Client: Which surface of the target does this minibinder cover? The target is a PPC domain-containing protein from Spartinivicinus marinus, possibly just one domain of it.

Target sequence: MFIPAGTKTLKLSLTGGEGNADLYVSEAINGWPSATENDFSSTEEYSTDLIEINNPTSDQFYHIMIAPASTYSNVSLKAELIN

Starting binder, 94 residues: RAVPLRFADGIELDLGYEEEDGDPPIQLAFRNPTRPPDAIEVRIAIRGDTLTLDARLRLRRGSRIVTRRLRVRARIERDADGEPVLRLIELTEQ

Predicted complex (target, then binder):
Amino acid sequence: MFIPAGTKTLKLSLTGGEGNADLYVSEAINGWPSATENDFSSTEEYSTDLIEINNPTSDQFYHIMIAPASTYSNVSLKAELIN
Amino acid sequence: RAVPLRFADGIELDLGYEEEDGDPPIQLAFRNPTRPPDAIEVRIAIRGDTLTLDARLRLRRGSRIVTRRLRVRARIERDADGEPVLRLIELTEQ
């Protein structure tokens, strides 16, 4: 997800699937995120995963990794820039 | 291991699939530095060896907001070392 200058918040949410789906995010310069190496993570056990990044680093990309607990059916990611 | 997919209007999607112990992670990066989307909604499904990704992108075109829809279908295959790789079946934009 590219971040233009002036972006106030990057908001990510992960819904759907069964069990504990996990969401991992890193700045692209730091490589692809993983469960053991990431800049931001959400591993909520029973609810929607949510990551809010305030004042995200601009003029660059964030990489996103999704790890559904059991299936990739109906896994929905939303990523939104808030100015 | 991410596969770059290119669409019209300079939209790129880096799509990765890894196989680790437990659940296989999916890697996503949407690129469009000239006309970046300000919202992305993505639905992902894997059935057997087929990965389907449907995306809606919200784009600003001057004072107008435009929605683009992308569909990717890929087969999950094995390379010579047994590692998963994606073979593109379908790439469409609406």

Consultant: It covers two strand edges and the aromatic residues nearby. The binder's third strand pairs with target Ile64 and Ile66, and its fourth runs along target Val75 to Leu81. Binder side chains rest against target Phe2, Trp32, Phe61 and Tyr72. All structures and outcomes here come from computation, not experiment.

Client: What does the first step, p.Pro36Leu, do to the binder?

Consultant: Pro36 sits in a binder loop against target Phe2. With leucine, the design is predicted to bind far worse, and no reliable complex emerges. Proline's ring may hold the loop in a shape that leucine cannot maintain.

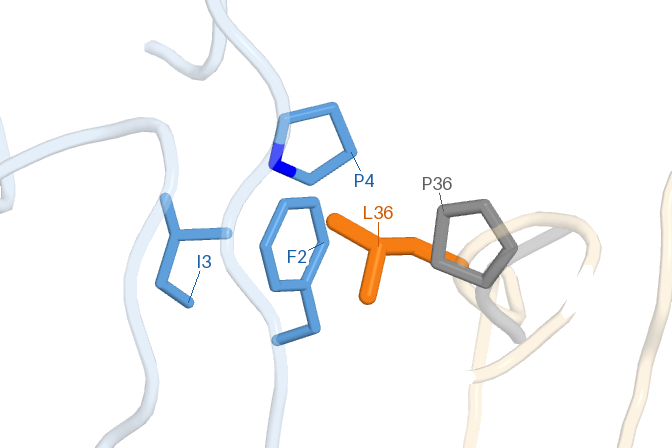
The p.Pro36Leu variant is laid onto the earlier pose, with the old side chain gray, the new one orange, and target Phe2, Ile3 and Pro4 blue. Only one of the repeated predictions is pictured each time, with dashes for its possible hydrogen bonds; only those that persist from model to model count as bonds in the text.

Client: What about p.Phe30Leu?

Consultant: Binder Phe30, also in a loop, only grazes target Met1, Phe2 and Phe61. The predicted loss is large, leaving the binder's placement uncertain. Such light contacts hardly explain that; perhaps the aromatic ring supports the loop itself.

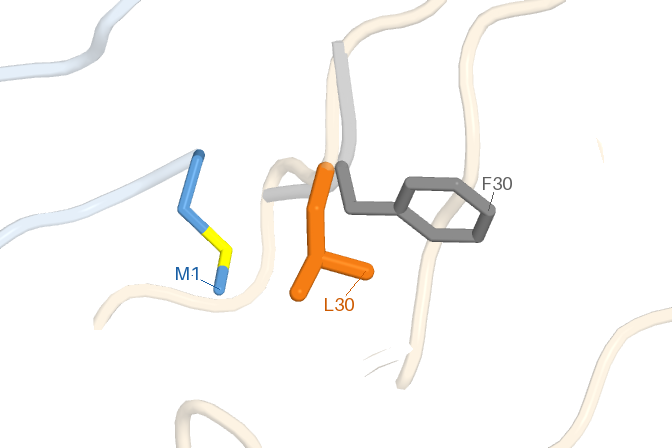
The p.Phe30Leu edit appears beside target Met1.

Client: And the combination p.Phe30Leu + p.Arg58His?

Consultant: Alongside the same loop edit, this replaces binder Arg58, which forms a salt bridge from the fifth strand to target Glu80. The pair is predicted to bind far worse and has no dependable pose. Since p.Phe30Leu does that alone, the salt bridge's value remains unknown.

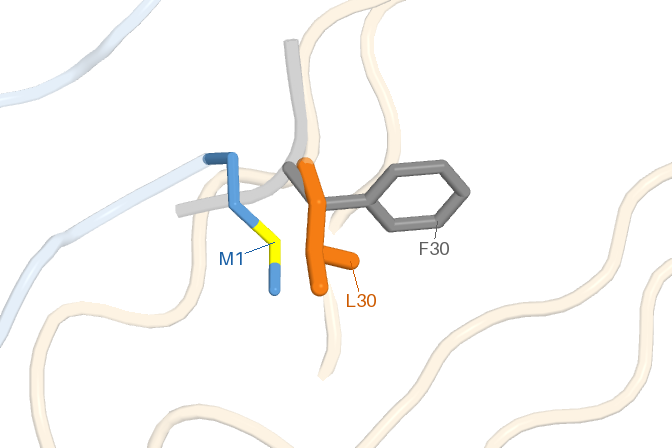
Target Met1 is shown with the p.Phe30Leu edit of this pair.

Client: How does p.Gln27Tyr + p.Asp38Glu fare?

Consultant: Binder Gln27, on the third strand, lies against target Trp32, while binder Asp38, on the fourth, shares a backbone hydrogen bond with target Leu81. This step brings a predicted gain and becomes the working design. Tyr27 reaches both target Trp32 and Met65, and Glu38 keeps the backbone bond. A broad aromatic ring plausibly covers that hydrophobic patch better, though neither edit is tested alone.

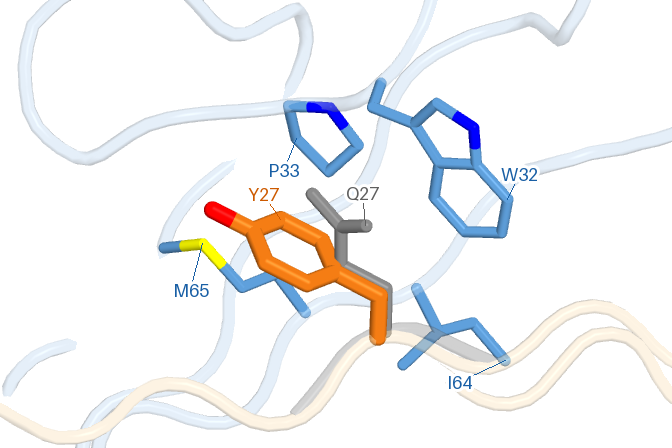
The p.Gln27Tyr edit is shown among target Trp32, Pro33, Ile64 and Met65.

Client: What follows from p.Pro37Thr + p.Val42Phe?

Consultant: The binder's loop residue Pro37 brushes target Met1 and Leu81, and its fourth-strand Val42 pairs with the backbone of target Leu77. Predicted binding falls sharply, with no trustworthy arrangement of the chains. Phenylalanine may crowd the paired strands, or losing proline may loosen the loop.

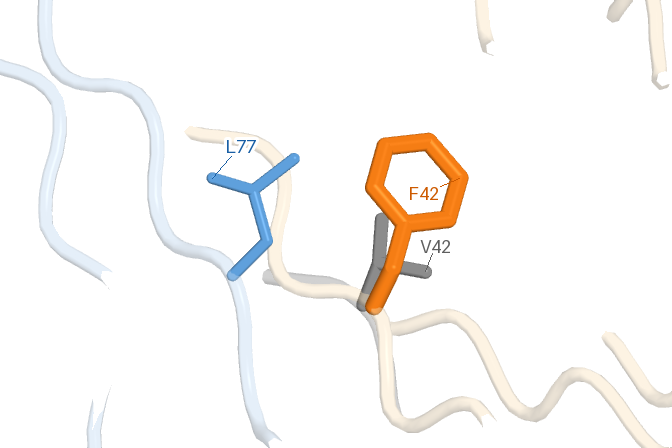
The p.Val42Phe edit appears next to target Leu77.

Client: And p.Ile40Leu + p.Arg43His, both on the binder's fourth strand?

Consultant: Ile40 touches target Met1 and bonds to the backbone of target Ala79; Arg43 skims target Asn74, Val75 and Ser76. The result is a large predicted loss, without a credible complex. Isoleucine branches close to the backbone and favors strands more than leucine does, which may matter, but the histidine could also be responsible.

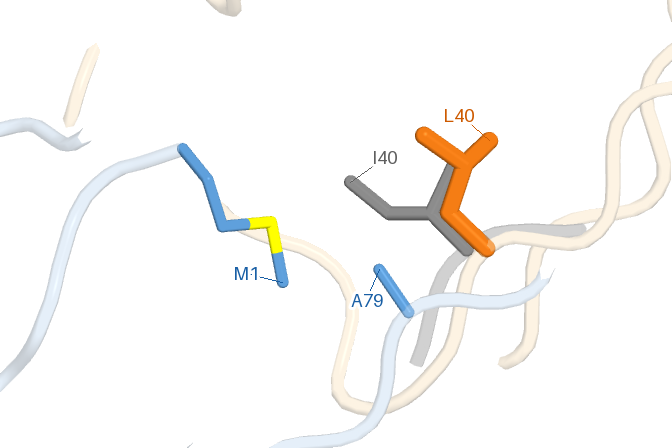
Target Met1 and Ala79 are drawn with p.Ile40Leu.

Client: What happens with p.Asp14Val + p.Tyr27Phe?

Consultant: Binder Asp14, on the second strand, contacts target Trp32, and binder Tyr27 contacts target Trp32 and Met65. Predicted binding is about unchanged, so the working design keeps Asp14 and Tyr27. Both replacements touch the same partners as before, suggesting that the ring at position 27 matters more than its hydroxyl.

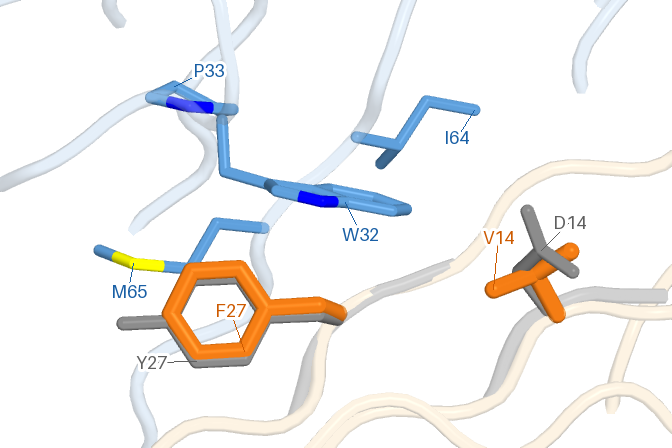
The p.Asp14Val + p.Tyr27Phe edits appear with target Trp32, Pro33, Ile64 and Met65.

Client: How about p.Arg31Ile + p.Asn32Glu?

Consultant: In this binder loop, Arg31 leans on target Phe61, which Asn32 only just reaches. The variant is predicted to bind far worse and cannot be placed reliably. Asparagine can adopt turn conformations that most residues disfavor, so the loop may be disturbed, but the contacts single out neither edit.

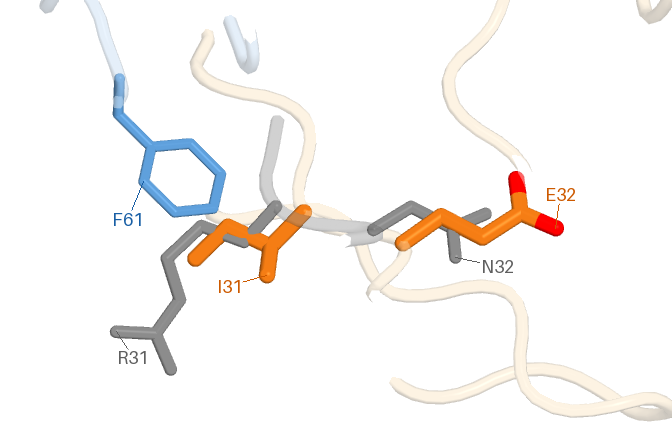
Target Phe61 is shown beside p.Arg31Ile + p.Asn32Glu.

Client: What does p.Pro25His + p.Glu38Met do?

Consultant: Binder Pro25, on the third strand, rests on target Met65, and binder Glu38 makes the backbone bond to target Leu81. A large loss is predicted, and no convincing pose remains. Histidine may be too bulky here. Methionine could in principle keep the backbone bond, but it removes a negative charge, so the cause is unresolved.

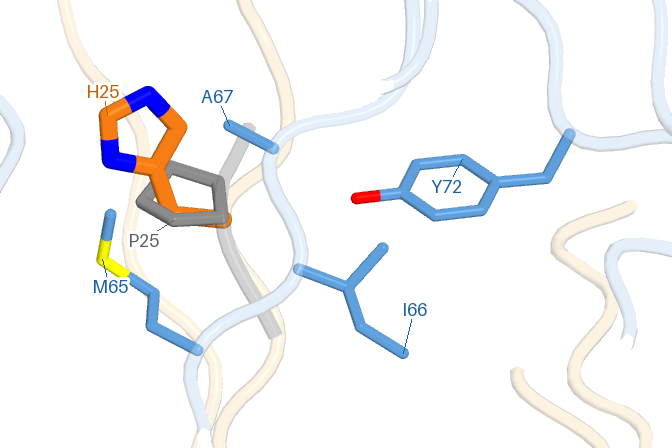
The variant carrying p.Pro25His is laid onto the earlier pose, beside target Met65, Ile66, Ala67 and Tyr72.

Client: And p.Ala2Val + p.Val42Asn?

Consultant: Ala2, in the binder's opening loop, lightly touches target Trp32, while binder Val42 pairs with target Leu77. This design is predicted to bind much worse, with no well-defined complex. Asparagine is polar and a poor strand former. Both it and the earlier phenylalanine lack valine's compact branching, a possible explanation, although each comes with another edit.

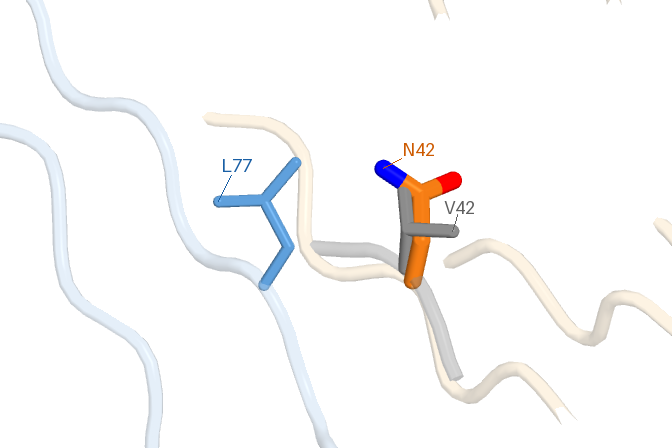
The p.Val42Asn edit is drawn with target Leu77.

Client: What comes of p.Leu28Ala + p.Ile46Arg?

Consultant: The binder's third-strand Leu28 bonds to the backbone of target Ile64, and its fourth-strand Ile46 sits against target Tyr72. The step gives a large predicted loss and leaves the pose in doubt. Each pairing strand loses a sizable hydrophobic side chain, which may weaken the packing that supports its hydrogen bonds.

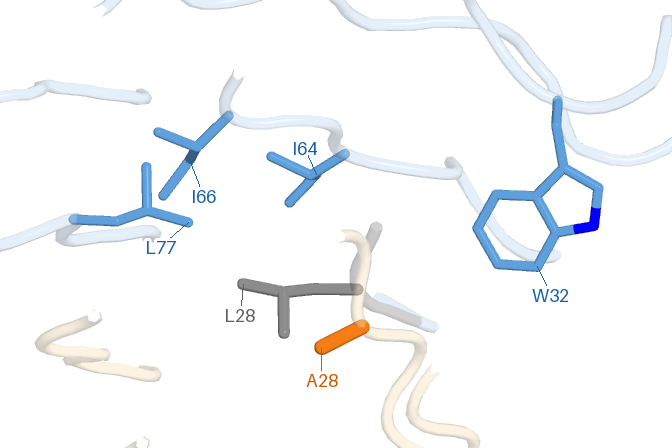
The p.Leu28Ala edit is shown with target Trp32, Ile64, Ile66 and Leu77.

Client: How does p.Pro25Ala + p.Ala39Glu compare?

Consultant: Binder Pro25 contacts target Met65, and binder Ala39, on the fourth strand, contacts target Glu80. The pair is predicted to bind better, and both edits join the working design. Ala25 only brushes target Met65, Ile66, Pro68 and Tyr72. Glu39 lies along target Lys78 and forms a salt bridge with it, despite the nearby negative charge of target Glu80.

Elsewhere, binder Ala2 settles against target Trp32, binder Glu20 meets target Pro68, and binder Asp23 gains a hydrogen bond to target Thr71. Binder Ile26 and Ile46 lose their packing against target Tyr72, and binder Arg58 loses its salt bridge. The new charge pair may help, but so may this wider adjustment.

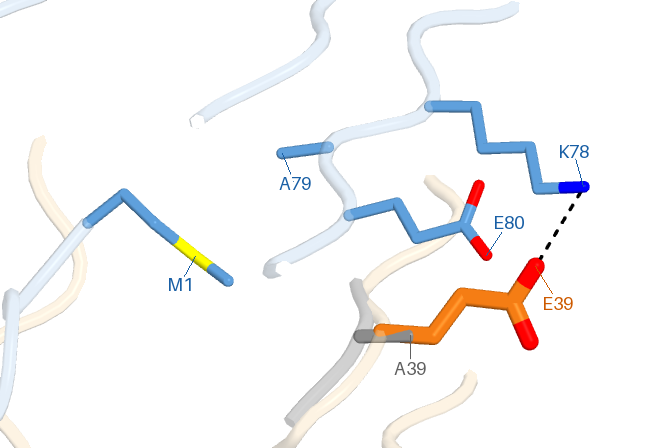
The p.Ala39Glu edit appears with target Met1, Lys78, Ala79 and Glu80.

Client: From there, what about p.Ala25Ile + p.Glu38Ala?

Consultant: Binder Ala25 has those light contacts around target Met65, and binder Glu38 still pairs with target Leu81. The predicted loss is large. Ile25 presses against target Met65 and Ala38 retains the backbone bond, but binder Glu20 leaves target Pro68. Position 25 may prefer compact residues such as proline and alanine. However, both bulky replacements coincide with losing the acid at position 38, which could matter just as much.

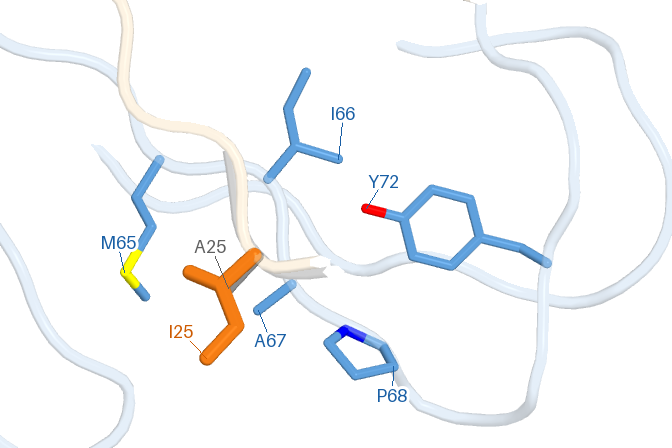
Target Met65, Ile66, Ala67, Pro68 and Tyr72 are drawn around p.Ala25Ile.

Client: What is the effect of p.Asn32Gln + p.Ile40Asp?

Consultant: Binder Asn32 now grazes target Phe2, while binder Ile40 touches target Met1 and pairs with target Ala79. The variant is predicted to bind far worse. It adopts a different pose, with Gln32 near target Ser73 and Asn74, and Asp40 hydrogen-bonded to target Tyr72 and the backbone of target Ile66. A charge replacing a hydrophobic strand residue may undermine the original pairing, though that edit is not isolated.

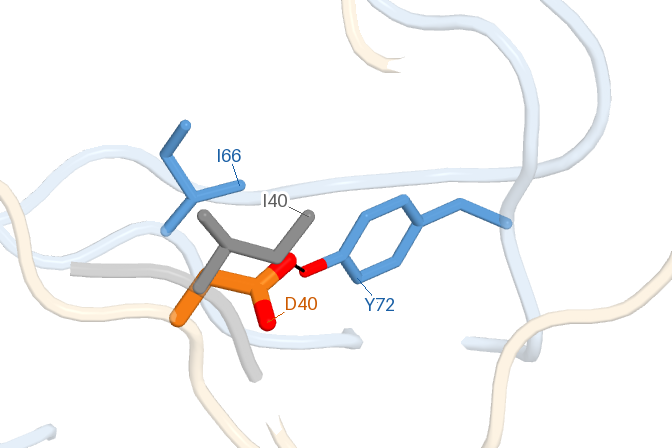
The p.Ile40Asp edit is shown with target Ile66 and Tyr72, with the old binder laid onto the new pose.

Client: And p.Ile26Asn + p.Ala29Lys, on the binder's third strand?

Consultant: Ile26 shares a backbone bond with target Ile66, and Ala29 nestles against target Trp32 and Phe61. Binding is predicted to be far worse, and no reliable placement appears. A long, charged lysine may not fit beside those rings, while asparagine may destabilize the strand.

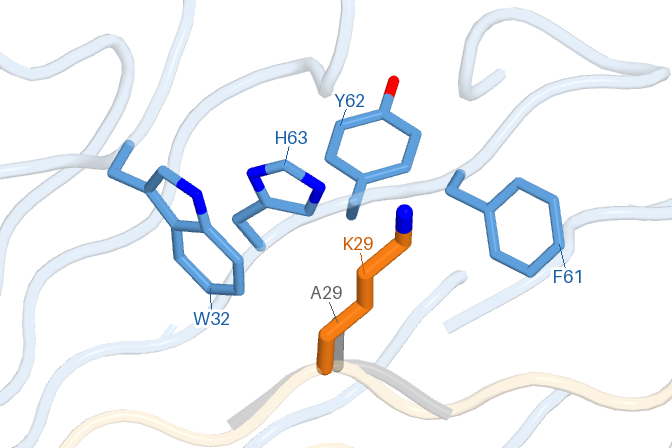
The p.Ala29Lys edit appears among target Trp32, Phe61, Tyr62 and His63.

Client: What about p.Pro24Glu + p.Pro33Ala?

Consultant: Binder Pro24, on the third strand, lies against target Tyr72 and hydrogen-bonds to it through the backbone. The binder's loop residue Pro33 rests on target Phe2. Replacing both produces a large predicted loss. The binder shifts to another pose, where Glu24 pairs with target Leu81 and Ala33 has no consistent partner. Proline rings often sit well on aromatic faces and stiffen the chain, so either role may be missed.

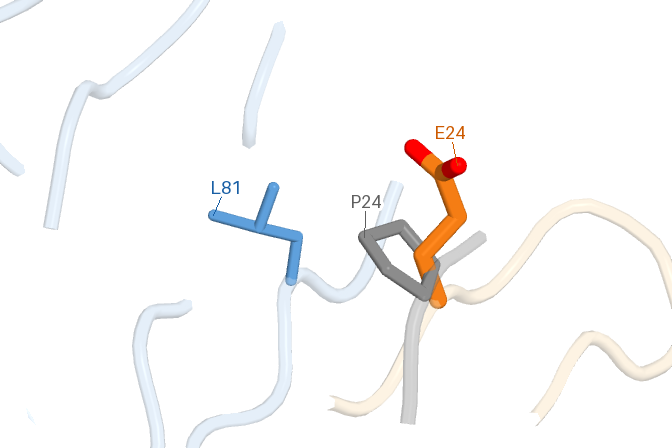
The p.Pro24Glu edit is shown by target Leu81, with the old binder laid onto the new pose.

Client: How does p.Ala29Leu do alone?

Consultant: Binder Ala29 sits against target Trp32 and Phe61. Leucine there is predicted to bind far worse, with no dependable complex. Together with the lysine variant, this suggests that space is limiting: even a hydrophobic side chain can be too large for an aromatic patch.

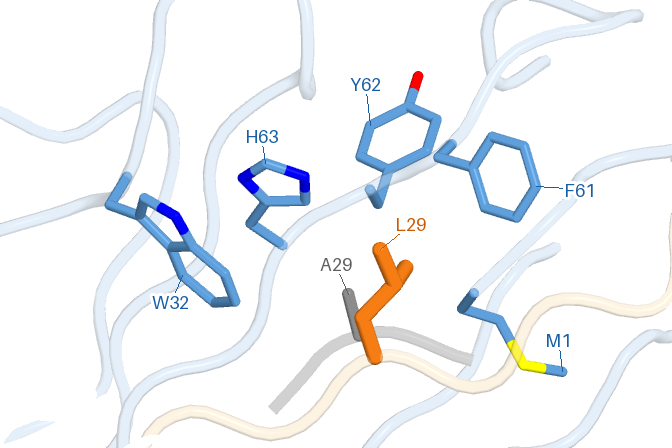
Target Met1, Trp32, Phe61, Tyr62 and His63 are shown with p.Ala29Leu.

Client: And p.Arg31Pro?

Consultant: The binder's loop residue Arg31 leans on target Phe61. This edit yields a predicted gain and enters the working design. Pro31 keeps that contact, while binder Arg1 gains contact with target Trp32 and binder Asp14 loses it. Proline may fix the loop in a suitable shape. The earlier isoleucine offers no such ring constraint, and it also comes with an edit at binder Asn32.

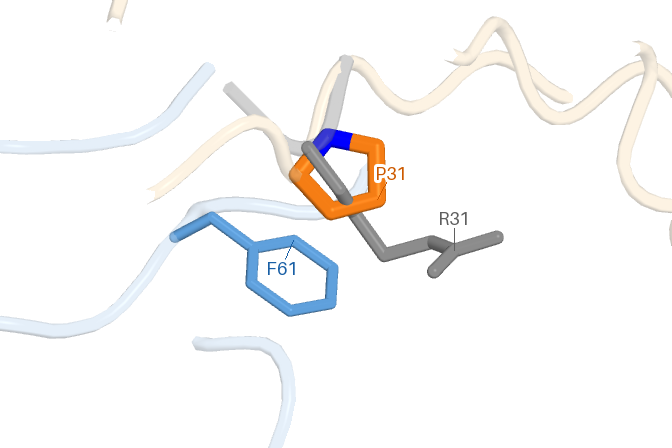
The p.Arg31Pro edit is drawn beside target Phe61.

Client: Which design comes out best overall?

Consultant: The one carrying p.Pro25Ala + p.Gln27Tyr + p.Arg31Pro + p.Asp38Glu + p.Ala39Glu. It is predicted to bind far better than the starting binder, and its interface is modelled with confidence.

Final sequence: RAVPLRFADGIELDLGYEEEDGDPAIYLAFPNPTRPPEEIEVRIAIRGDTLTLDARLRLRRGSRIVTRRLRVRARIERDADGEPVLRLIELTEQ

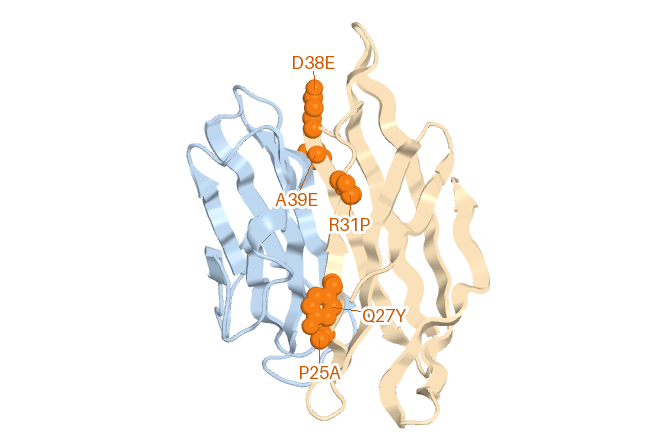
The whole final complex shows the target in pale blue and the binder in pale orange, with side chains that differ from the start as orange spheres.

Client: So what does this target want from a binder?

Consultant: The predictions favor backbone pairing along both strand edges. Binder Ile26 and Leu28 pair with target Ile66 and Ile64, while binder positions 38, 40, 42, 44 and 46 follow the target from Leu81 back to Ser73. Apart from Glu38, these all carry branched hydrophobic side chains.

Around that framework, they favor an aromatic ring at binder position 27 against target Trp32 and Met65, a small alanine at 29, and phenylalanine at 30. Binder prolines at 24, 31, 33 and 36 meet the rings of target Tyr72, Phe61 and Phe2. A compact residue at binder position 25 and acids at 38 and 39, the latter facing target Lys78, also look favorable, though that evidence comes from paired edits.

The clearest things to avoid are leucines at binder positions 29, 30 and 36, each a large predicted loss alone. With less certainty, the predictions also argue against bulk at 25 or 42, replacing Ile40, and putting polar or charged side chains in place of the hydrophobic ones along the pairing strands.